# Side-chain substitutions in a nanobody against a bacterial glutaredoxin

A glutamate in the tail of a bacterial glutaredoxin, the target here, offers the starting nanobody both its charge and its backbone. Every structure and binding effect described below comes from computation, not experiment.

Target: MAKVRMYCTRFCPYCIMAIRLLTKKGQEIEKIFVDDDPSLRDHMIEESQGRTTVPQIFIDEAHIGGYTDMVQLDHNDALDSLLTAEAAI

Starting nanobody: EVQLVESGGGVVQPGGSLRLSCAASGSTFKILFMAWYRQAPGKQRELVALILKNGSTISADSVKGRFTISRVNAKDTVYLQMNSLRPEDTALYYCYMLVERGGRPVRYWGQGTLVTVSS

Co-folded model of the target and the binder:
């Protein structure tokens, strides 16, 4: 399974939906909650190519984007393959 | 073994165009999809565009309308046409291929080709 890291807030609807989608696929998520934390939110923006919204999703240390970007991958049958990919030896 | 070789990077002025290409060798594999990622200095690697085996494509919002991913059927080659280049497009561009081996998806990265957009 890939390593998934997500910047989120606890009550954001897109964050809740993103977590549900990944959890339904059996994916563990490293959640980074930025609620009322300006320093951590600045970290998110820096790592997310300047994007200021939540969620921001990383698969195997690559920035994928937000919820809409991830849903587009899932709709096109790419997300499962990205989550289950093994590194070449 | 699959090996990915990128080419087409270089220095270009803002508003210019470049075409990146990536060839896969090792003809005993099934490619599930192909993609381009990029990494600017001090930044995280990000997905730029991907193309599925059925020809469907996805692009990052920051490059939509400017970058086009394509592939040639019957070849294990993927292209990234980059138009209207901006200084913020400066990055090391990586070819990515997801390959089916033994019924499992396996990811391969290229070594990267540098794109510099500078006046």
């Amino acid at each position: 399974m890939a390593k998934v890291r997500m910047y989120c807030t606890r009550f954001c609807p897109y964050c809740i939906m993103a977590i549900r989608l990944l959890t339904k696929k059996g994916q563990e998520i490293e959640k980074i909650f930025v609620d009322d934390d300006p320093s951590l939110r600045d970290h998110m923006i820096e790592e997310s190519q300047g994007r200021t919204t939540v969620p921001q999703i990383f698969i195997d240390e690559a920035h994928i984007g937000g919820y809409t970007d991830m849903v587009q991958l899932d709709h096109n049958d790419a997300l499962d393959s990205l989550l289950t990919a093994e590194a070449a030896i | 073994e699959v090996q990915l070789v990128e080419s087409g990077g270089g220095v270009v002025q803002p508003g210019g165009s470049l075409r990146l290409s990536c060839a896969a060798s090792g003809s005993t594999f099934k490619i599930l999809f192909m993609a381009w990622y990029r990494q600017a200095p001090g930044k995280q690697r990000e997905l730029v565009a991907l193309i599925l085996k059925n020809g469907s494509t996805i692009s990052a919002d920051s490059v939509k309308g400017r970058f086009t991913i394509s592939r040639v059927n019957a070849k294990d080659t993927v292209y990234l046409q980059m138009n209207s280049l901006r200084p913020e497009d400066t990055a090391l561009y990586y070819c990515y291929m997801l390959v089916e081996r033994g019924g499992r998806p396996v990811r391969y990265w290229g070594q990267g080709t540098l794109v510099t957009v500078s006046s």

Numbering is sequential along each chain, with no antibody scheme. The nanobody's CDR3 runs along the target's tail, including that glutamate, Glu86, while CDR1 and CDR2 face helical residues. Each variant is made from, and compared with, the best design so far.

## Leucine 32 to lysine

Leu32 in CDR1 has no steady contact with the target, so what does changing leucine 32 to lysine do? Predicted binding is greatly improved, and the substitution is kept. Lys32 only grazes the target's Ser81, too little to explain the gain, though a positive charge may suit this acidic region.

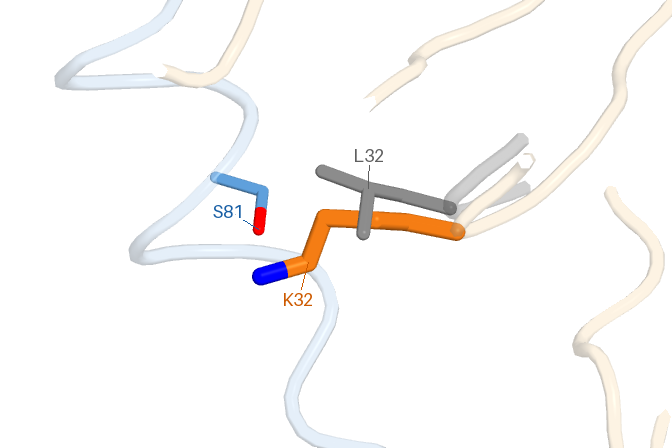
Leucine 32 to lysine near Ser81, with the old side chain gray, the new one orange and target residues blue. The close-ups each come from a single predicted structure, whose polar contacts are dashed; a bond that most other predictions lack is treated as absent in the text.

## Tyrosine 108 to leucine

Can tyrosine 108 to leucine preserve CDR3's packing against the target's Ala88? The calculation strongly disfavors it, and Tyr108 stays. No reliable binding arrangement emerges, which suggests that the broad ring provides support that leucine cannot.

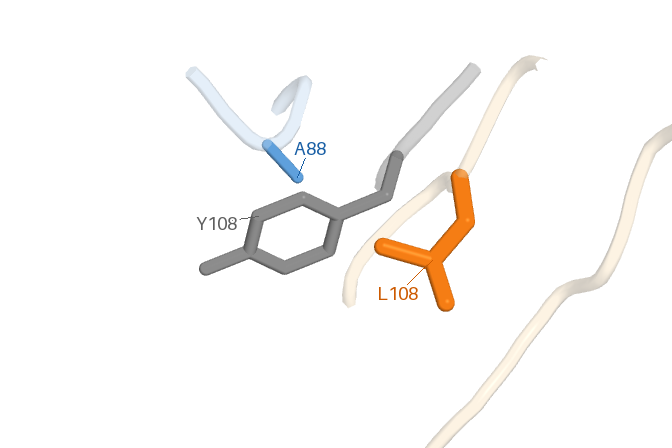
Tyrosine 108 to leucine, with the target's Ala88.

## Isoleucine 58 to leucine, proline 105 to asparagine

Ile58 in CDR2 touches the target's Gln72, Leu73 and Asn76, while Pro105 in CDR3 touches Thr84 and Ala85 and bonds to Glu86 through the backbone. What follows from isoleucine 58 to leucine with proline 105 to asparagine?

Predicted binding is reduced, and both are dropped. Leu58 loses Asn76, while Asn105 keeps the backbone bond and hydrogen-bonds to Thr84. Their effects cannot be separated.

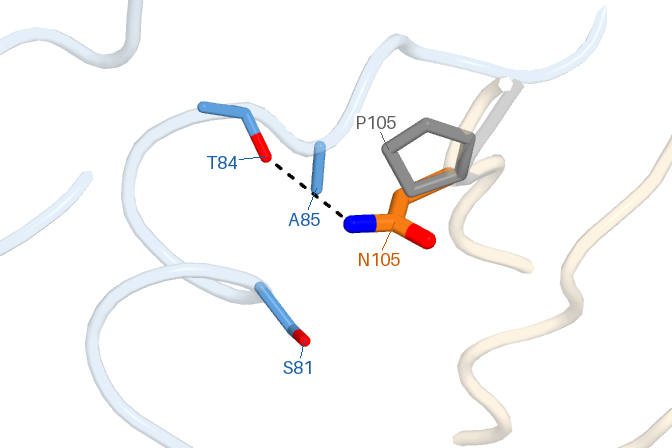
Proline 105 to asparagine, with the target's Ser81, Thr84 and Ala85.

## Leucine 98 to tyrosine

How does leucine 98 to tyrosine fare where CDR3 rests on the target's Ser81 and Ala85? It is predicted to be highly deleterious and is discarded. The complex cannot be modelled with confidence, perhaps because the ring is too bulky for this spot.

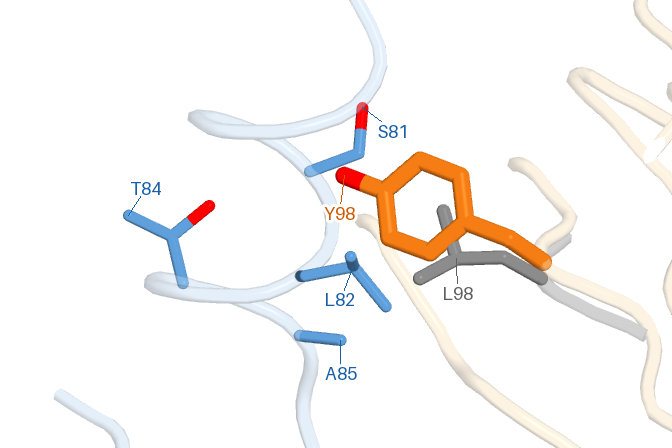
Leucine 98 to tyrosine, with the target's Ser81, Leu82, Thr84 and Ala85.

## Isoleucine 58 to leucine, valine 106 to leucine

Ile58 meets the target's Gln72, Leu73 and Asn76, and Val106 in CDR3 meets Ala88. What if isoleucine 58 to leucine accompanies valine 106 to leucine?

The pair is expected to reduce affinity and is set aside. Leu58 again misses Asn76, Leu106 merely brushes Glu86, and the binder's Arg107 stops packing on Ala85. Leu58 is common to two disfavored variants but is never tested alone.

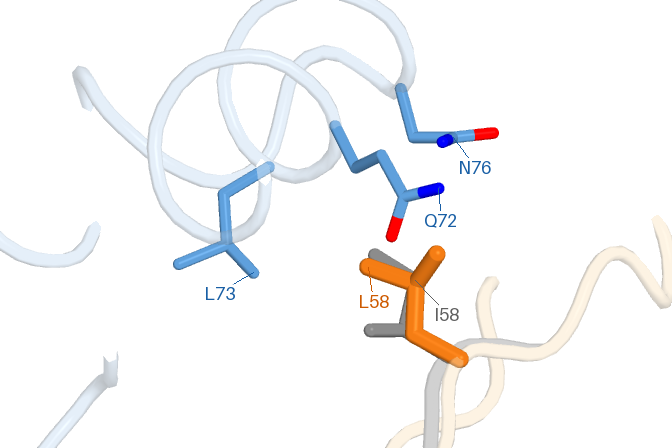
Isoleucine 58 to leucine, with the target's Gln72, Leu73 and Asn76.

## Leucine 52 to threonine, leucine 98 to isoleucine

Leu52 in CDR2 lies against the target's Asn76, and Leu98 against Ser81 and Ala85. What comes of leucine 52 to threonine with leucine 98 to isoleucine?

The calculation favors the pair, and both carry forward. Thr52 still touches Asn76, and Ile98 touches Ser81. The binder's Leu47 gains the target's Ile64, and its Ser56 hydrogen-bonds to Asn76, so the surfaces may settle together better.

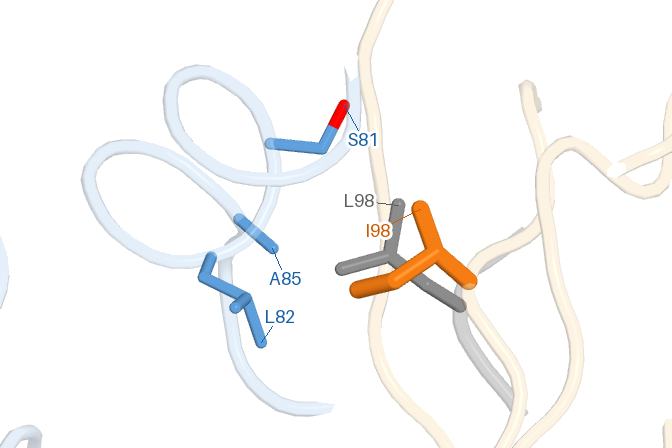
Leucine 98 to isoleucine, with the target's Ser81, Leu82 and Ala85.

## Phenylalanine 33 to arginine, valine 106 to leucine, tyrosine 108 to lysine

Phe33 in CDR1 covers the target's Ala78 and Leu82, while Val106 and Tyr108 flank Ala88. What is the effect of phenylalanine 33 to arginine, valine 106 to leucine and tyrosine 108 to lysine?

Predicted binding is sharply reduced, and none is kept. Arg33 bonds to Asp77's backbone but leaves Leu82, Leu106 touches Glu86 and Ala88, and Lys108 scarcely reaches Ala88. The binder also loses its hydrogen bonds from Lys32 and Ser56. Charged groups may suit these nonpolar contacts poorly.

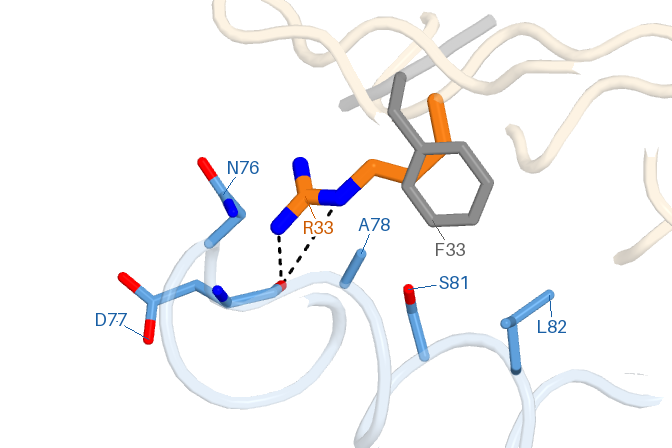
Phenylalanine 33 to arginine, with the target's Asn76, Asp77, Ala78, Ser81 and Leu82.

## Tyrosine 96 to lysine, arginine 107 to proline

In CDR3, Tyr96 packs against the target's Leu82, and Arg107 lies along the tail, making backbone bonds with Glu86 and Ala88. How do tyrosine 96 to lysine and arginine 107 to proline fare?

They are strongly disfavored by the calculation and rejected. The model finds no dependable placement. Proline lacks the amide hydrogen for backbone pairing, and lysine brings charge beside a leucine, so either could be responsible.

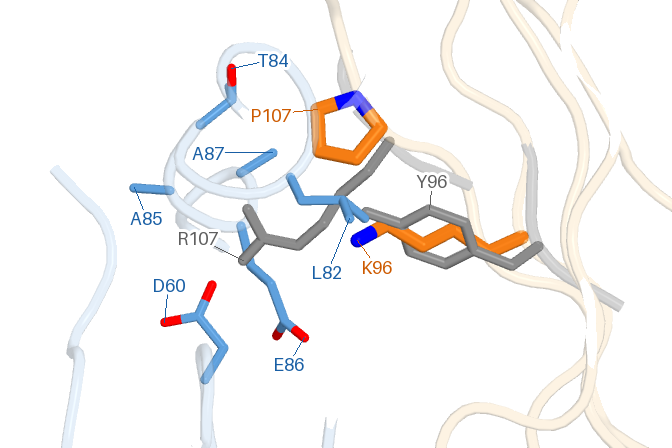
Arginine 107 to proline and tyrosine 96 to lysine, with target residues including Asp60, Leu82 and Glu86.

## Isoleucine 58 to phenylalanine

What does isoleucine 58 to phenylalanine do at the contact with the target's Gln72, Leu73 and Asn76? It is expected to enhance affinity and is adopted. Phe58 spans Asp69, Gln72 and Leu73, the binder's Leu47 reaches Leu73, and Thr57's backbone replaces Ser56 in bonding to Asn76. Like leucine, the ring gives up Asn76, so wider coverage of the helix is the likelier distinction.

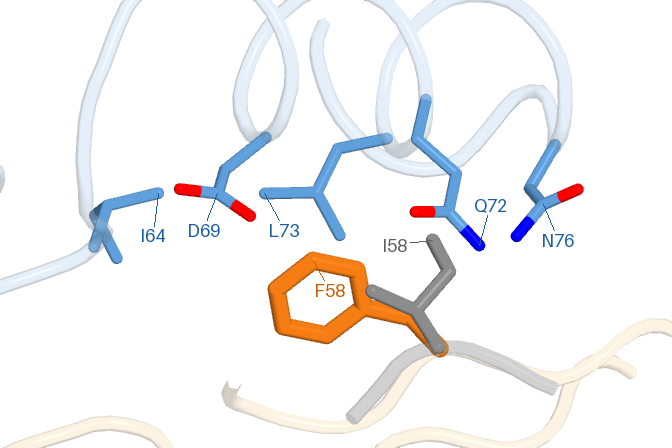
Isoleucine 58 to phenylalanine, with the target's Ile64, Asp69, Gln72, Leu73 and Asn76.

## Arginine 104 to threonine

Arg104 in CDR3 forms a salt bridge with the target's Glu86, so what follows from arginine 104 to threonine? Predicted binding is essentially unchanged, and Arg104 remains. Thr104 simply packs against Glu86. The bridge apparently adds little, as is common when water competes for the charges.

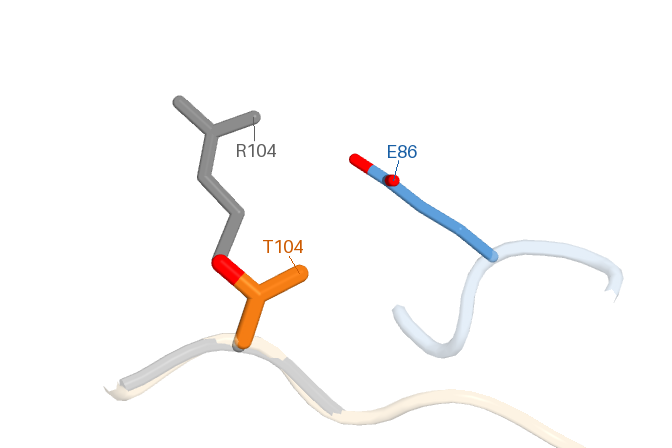
Arginine 104 to threonine, with the target's Glu86.

## Serine 56 to glycine

Ser56 in CDR2 now only skims the target's Asn76. Does serine 56 to glycine matter? It is predicted to be beneficial and joins the best design so far. The contact stays marginal and offers no explanation, but glycine may let the loop turn more easily.

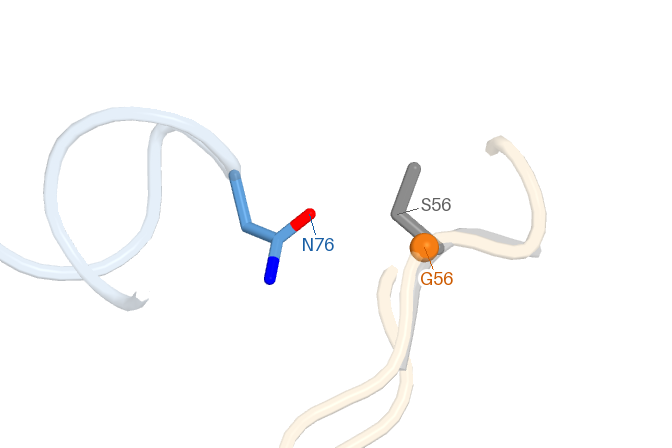
Serine 56 to glycine, with the target's Asn76.

## Threonine 57 to tyrosine

What happens with threonine 57 to tyrosine, where CDR2's backbone bonds to the target's Gln72 and Asn76? The substitution is predicted to be neutral and is not kept. Those bonds persist, presumably because they depend little on the side chain.

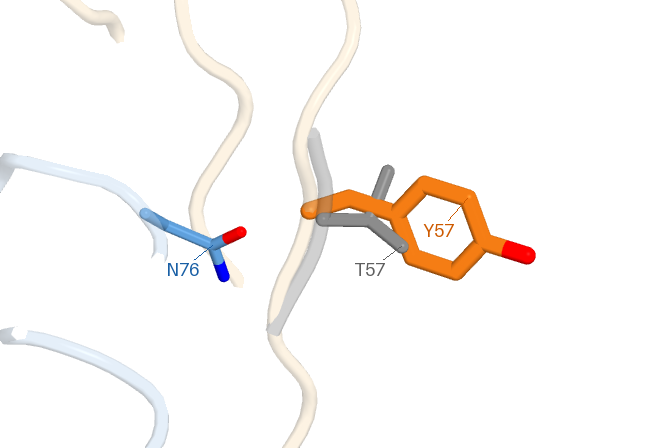
Threonine 57 to tyrosine, with the target's Asn76.

## Isoleucine 98 to tyrosine

With the surrounding design altered, how does isoleucine 98 to tyrosine fare against the target's Ser81 and Ala85? A large reduction in affinity is expected, so Ile98 stays. Tyrosine again leaves the docking uncertain, reinforcing the inference that space here is limited.

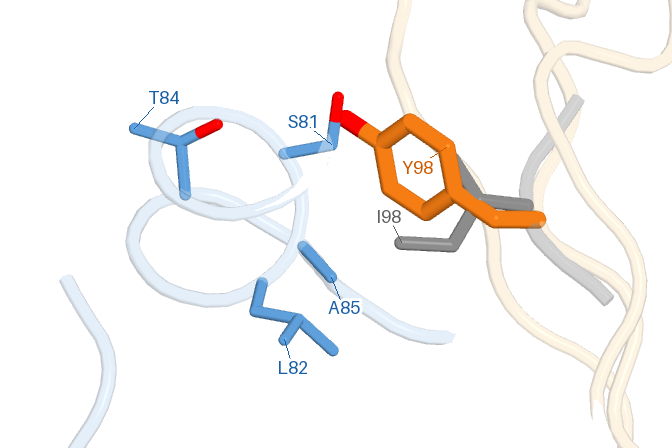
Isoleucine 98 to tyrosine, with the target's Ser81, Leu82, Thr84 and Ala85.

## Glycine 56 to leucine, proline 105 to valine, valine 106 to alanine

Gly56 grazes the target's Asn76, Pro105 meets Ala85 and Glu86, and Val106 meets Ala88. What results from glycine 56 to leucine, proline 105 to valine and valine 106 to alanine?

The combination is predicted to be very deleterious and is abandoned. Leu56 packs on Asn76 and Val105 retains proline's contacts, but Ala106 hardly reaches the tail. The binder's Lys32 and Thr57 lose bonds to Ser81 and Gln72. Thinner tail packing may contribute.

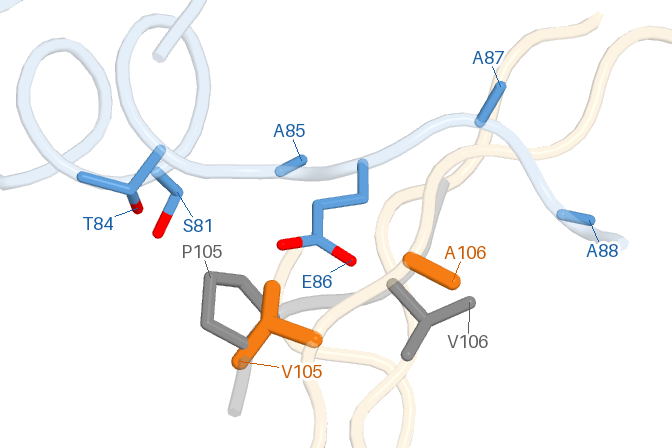
Proline 105 to valine and valine 106 to alanine, with the target's Ser81 and Thr84 through Ala88.

## Phenylalanine 33 to arginine, tyrosine 108 to leucine

Phe33 now contacts the target's Ala78, Ser81 and Leu82, and Tyr108 contacts Ala88. What about phenylalanine 33 to arginine with tyrosine 108 to leucine?

The calculation heavily disfavors the pair, and neither is retained. Arg33 keeps Ala78 and bonds to Asp77's backbone, while Leu108 only brushes Ala88. Leu108 alone was strongly disfavored earlier, so arginine's share is unclear.

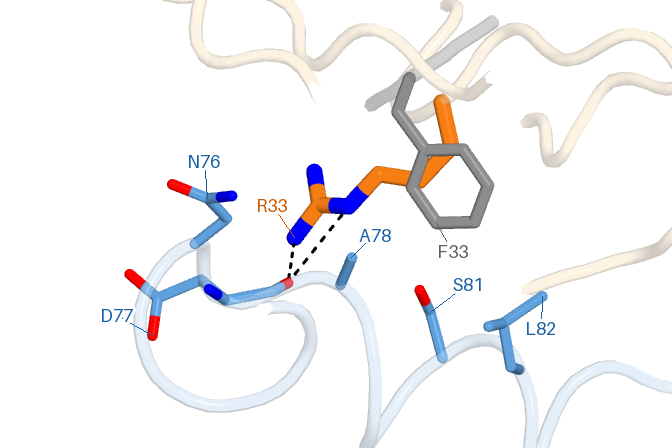
Phenylalanine 33 to arginine, with the target's Asn76, Asp77, Ala78, Ser81 and Leu82.

## Phenylalanine 33 to isoleucine, threonine 57 to isoleucine, proline 105 to asparagine

Phe33 touches the target's Ala78, Ser81 and Leu82, Thr57 bonds to Gln72 and Asn76, and Pro105 meets Ala85 and Glu86. How do phenylalanine 33 to isoleucine, threonine 57 to isoleucine and proline 105 to asparagine combine?

Predicted binding is improved, and all three are kept. Ile33 leaves Leu82, which the binder's Leu50 takes up. Ile57 retains only the Asn76 bond, and Asn105 adds one to Thr84. Although Lys32 loses its bond to Ser81 and Thr52 leaves Asn76, the repacking and new bond may compensate. No single substitution can be credited.

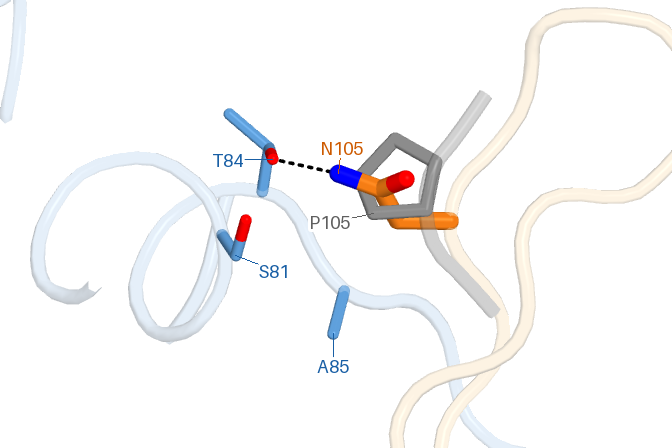
Proline 105 to asparagine, with the target's Ser81, Thr84 and Ala85.

## Glycine 56 to leucine

Gly56 has only a faint contact with the target's Asn76, so what does glycine 56 to leucine do alone? It is expected to reduce affinity, and glycine stays. Leu56 does pack against Asn76, but glycine's edge over both serine and leucine suggests that backbone freedom matters more.

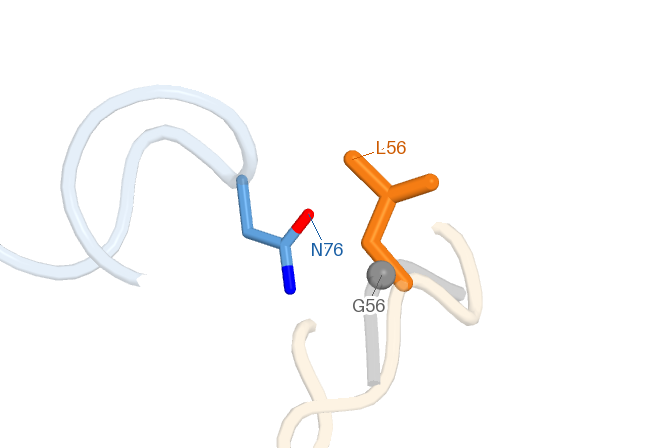
Glycine 56 to leucine, with the target's Asn76.

## What this target wants from a binder

The best design overall carries Lys32, Ile33, Thr52, Gly56, Ile57, Phe58, Ile98 and Asn105. Its predicted binding is greatly improved over the start, with a confidently modelled interface.

Final nanobody: EVQLVESGGGVVQPGGSLRLSCAASGSTFKIKIMAWYRQAPGKQRELVALITKNGGIFSADSVKGRFTISRVNAKDTVYLQMNSLRPEDTALYYCYMIVERGGRNVRYWGQGTLVTVSS

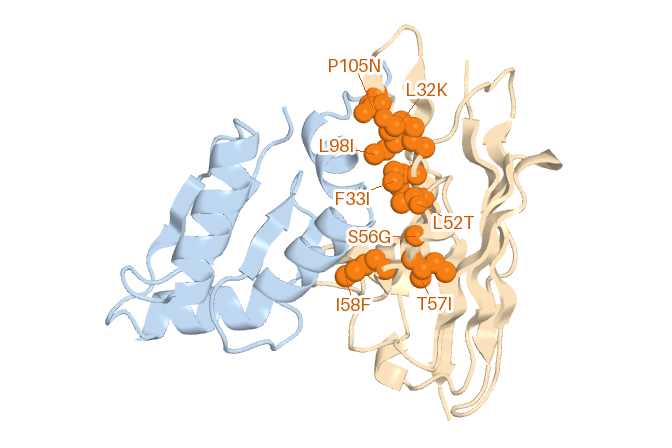
The final complex, with the target pale blue, the binder pale orange and side chains that differ from the start as orange spheres.

The favored design rests on backbone pairing: binder residues 105 and 107 with the target's Glu86 and Ala88, and framework residues 45 and 47 with His63. Arg107 also forms a salt bridge with Asp60, while Tyr96 and Leu50 cover Leu82.

On the binder, the predictions favor lysine at 32, glycine at 56, an aromatic ring at 58 against the target's Leu73, an aliphatic side chain at 98 and tyrosine at 108. Ile33 and Asn105 are supported only in combination, and positions 57 and 104 appear tolerant.

The predictions argue against tyrosine at 98 and leucine at 56 or 108. Less certainly, since these were tested only in groups, they discourage charge at 33, 96 or 108, leucine at 58, replacing Val106, and proline at 107.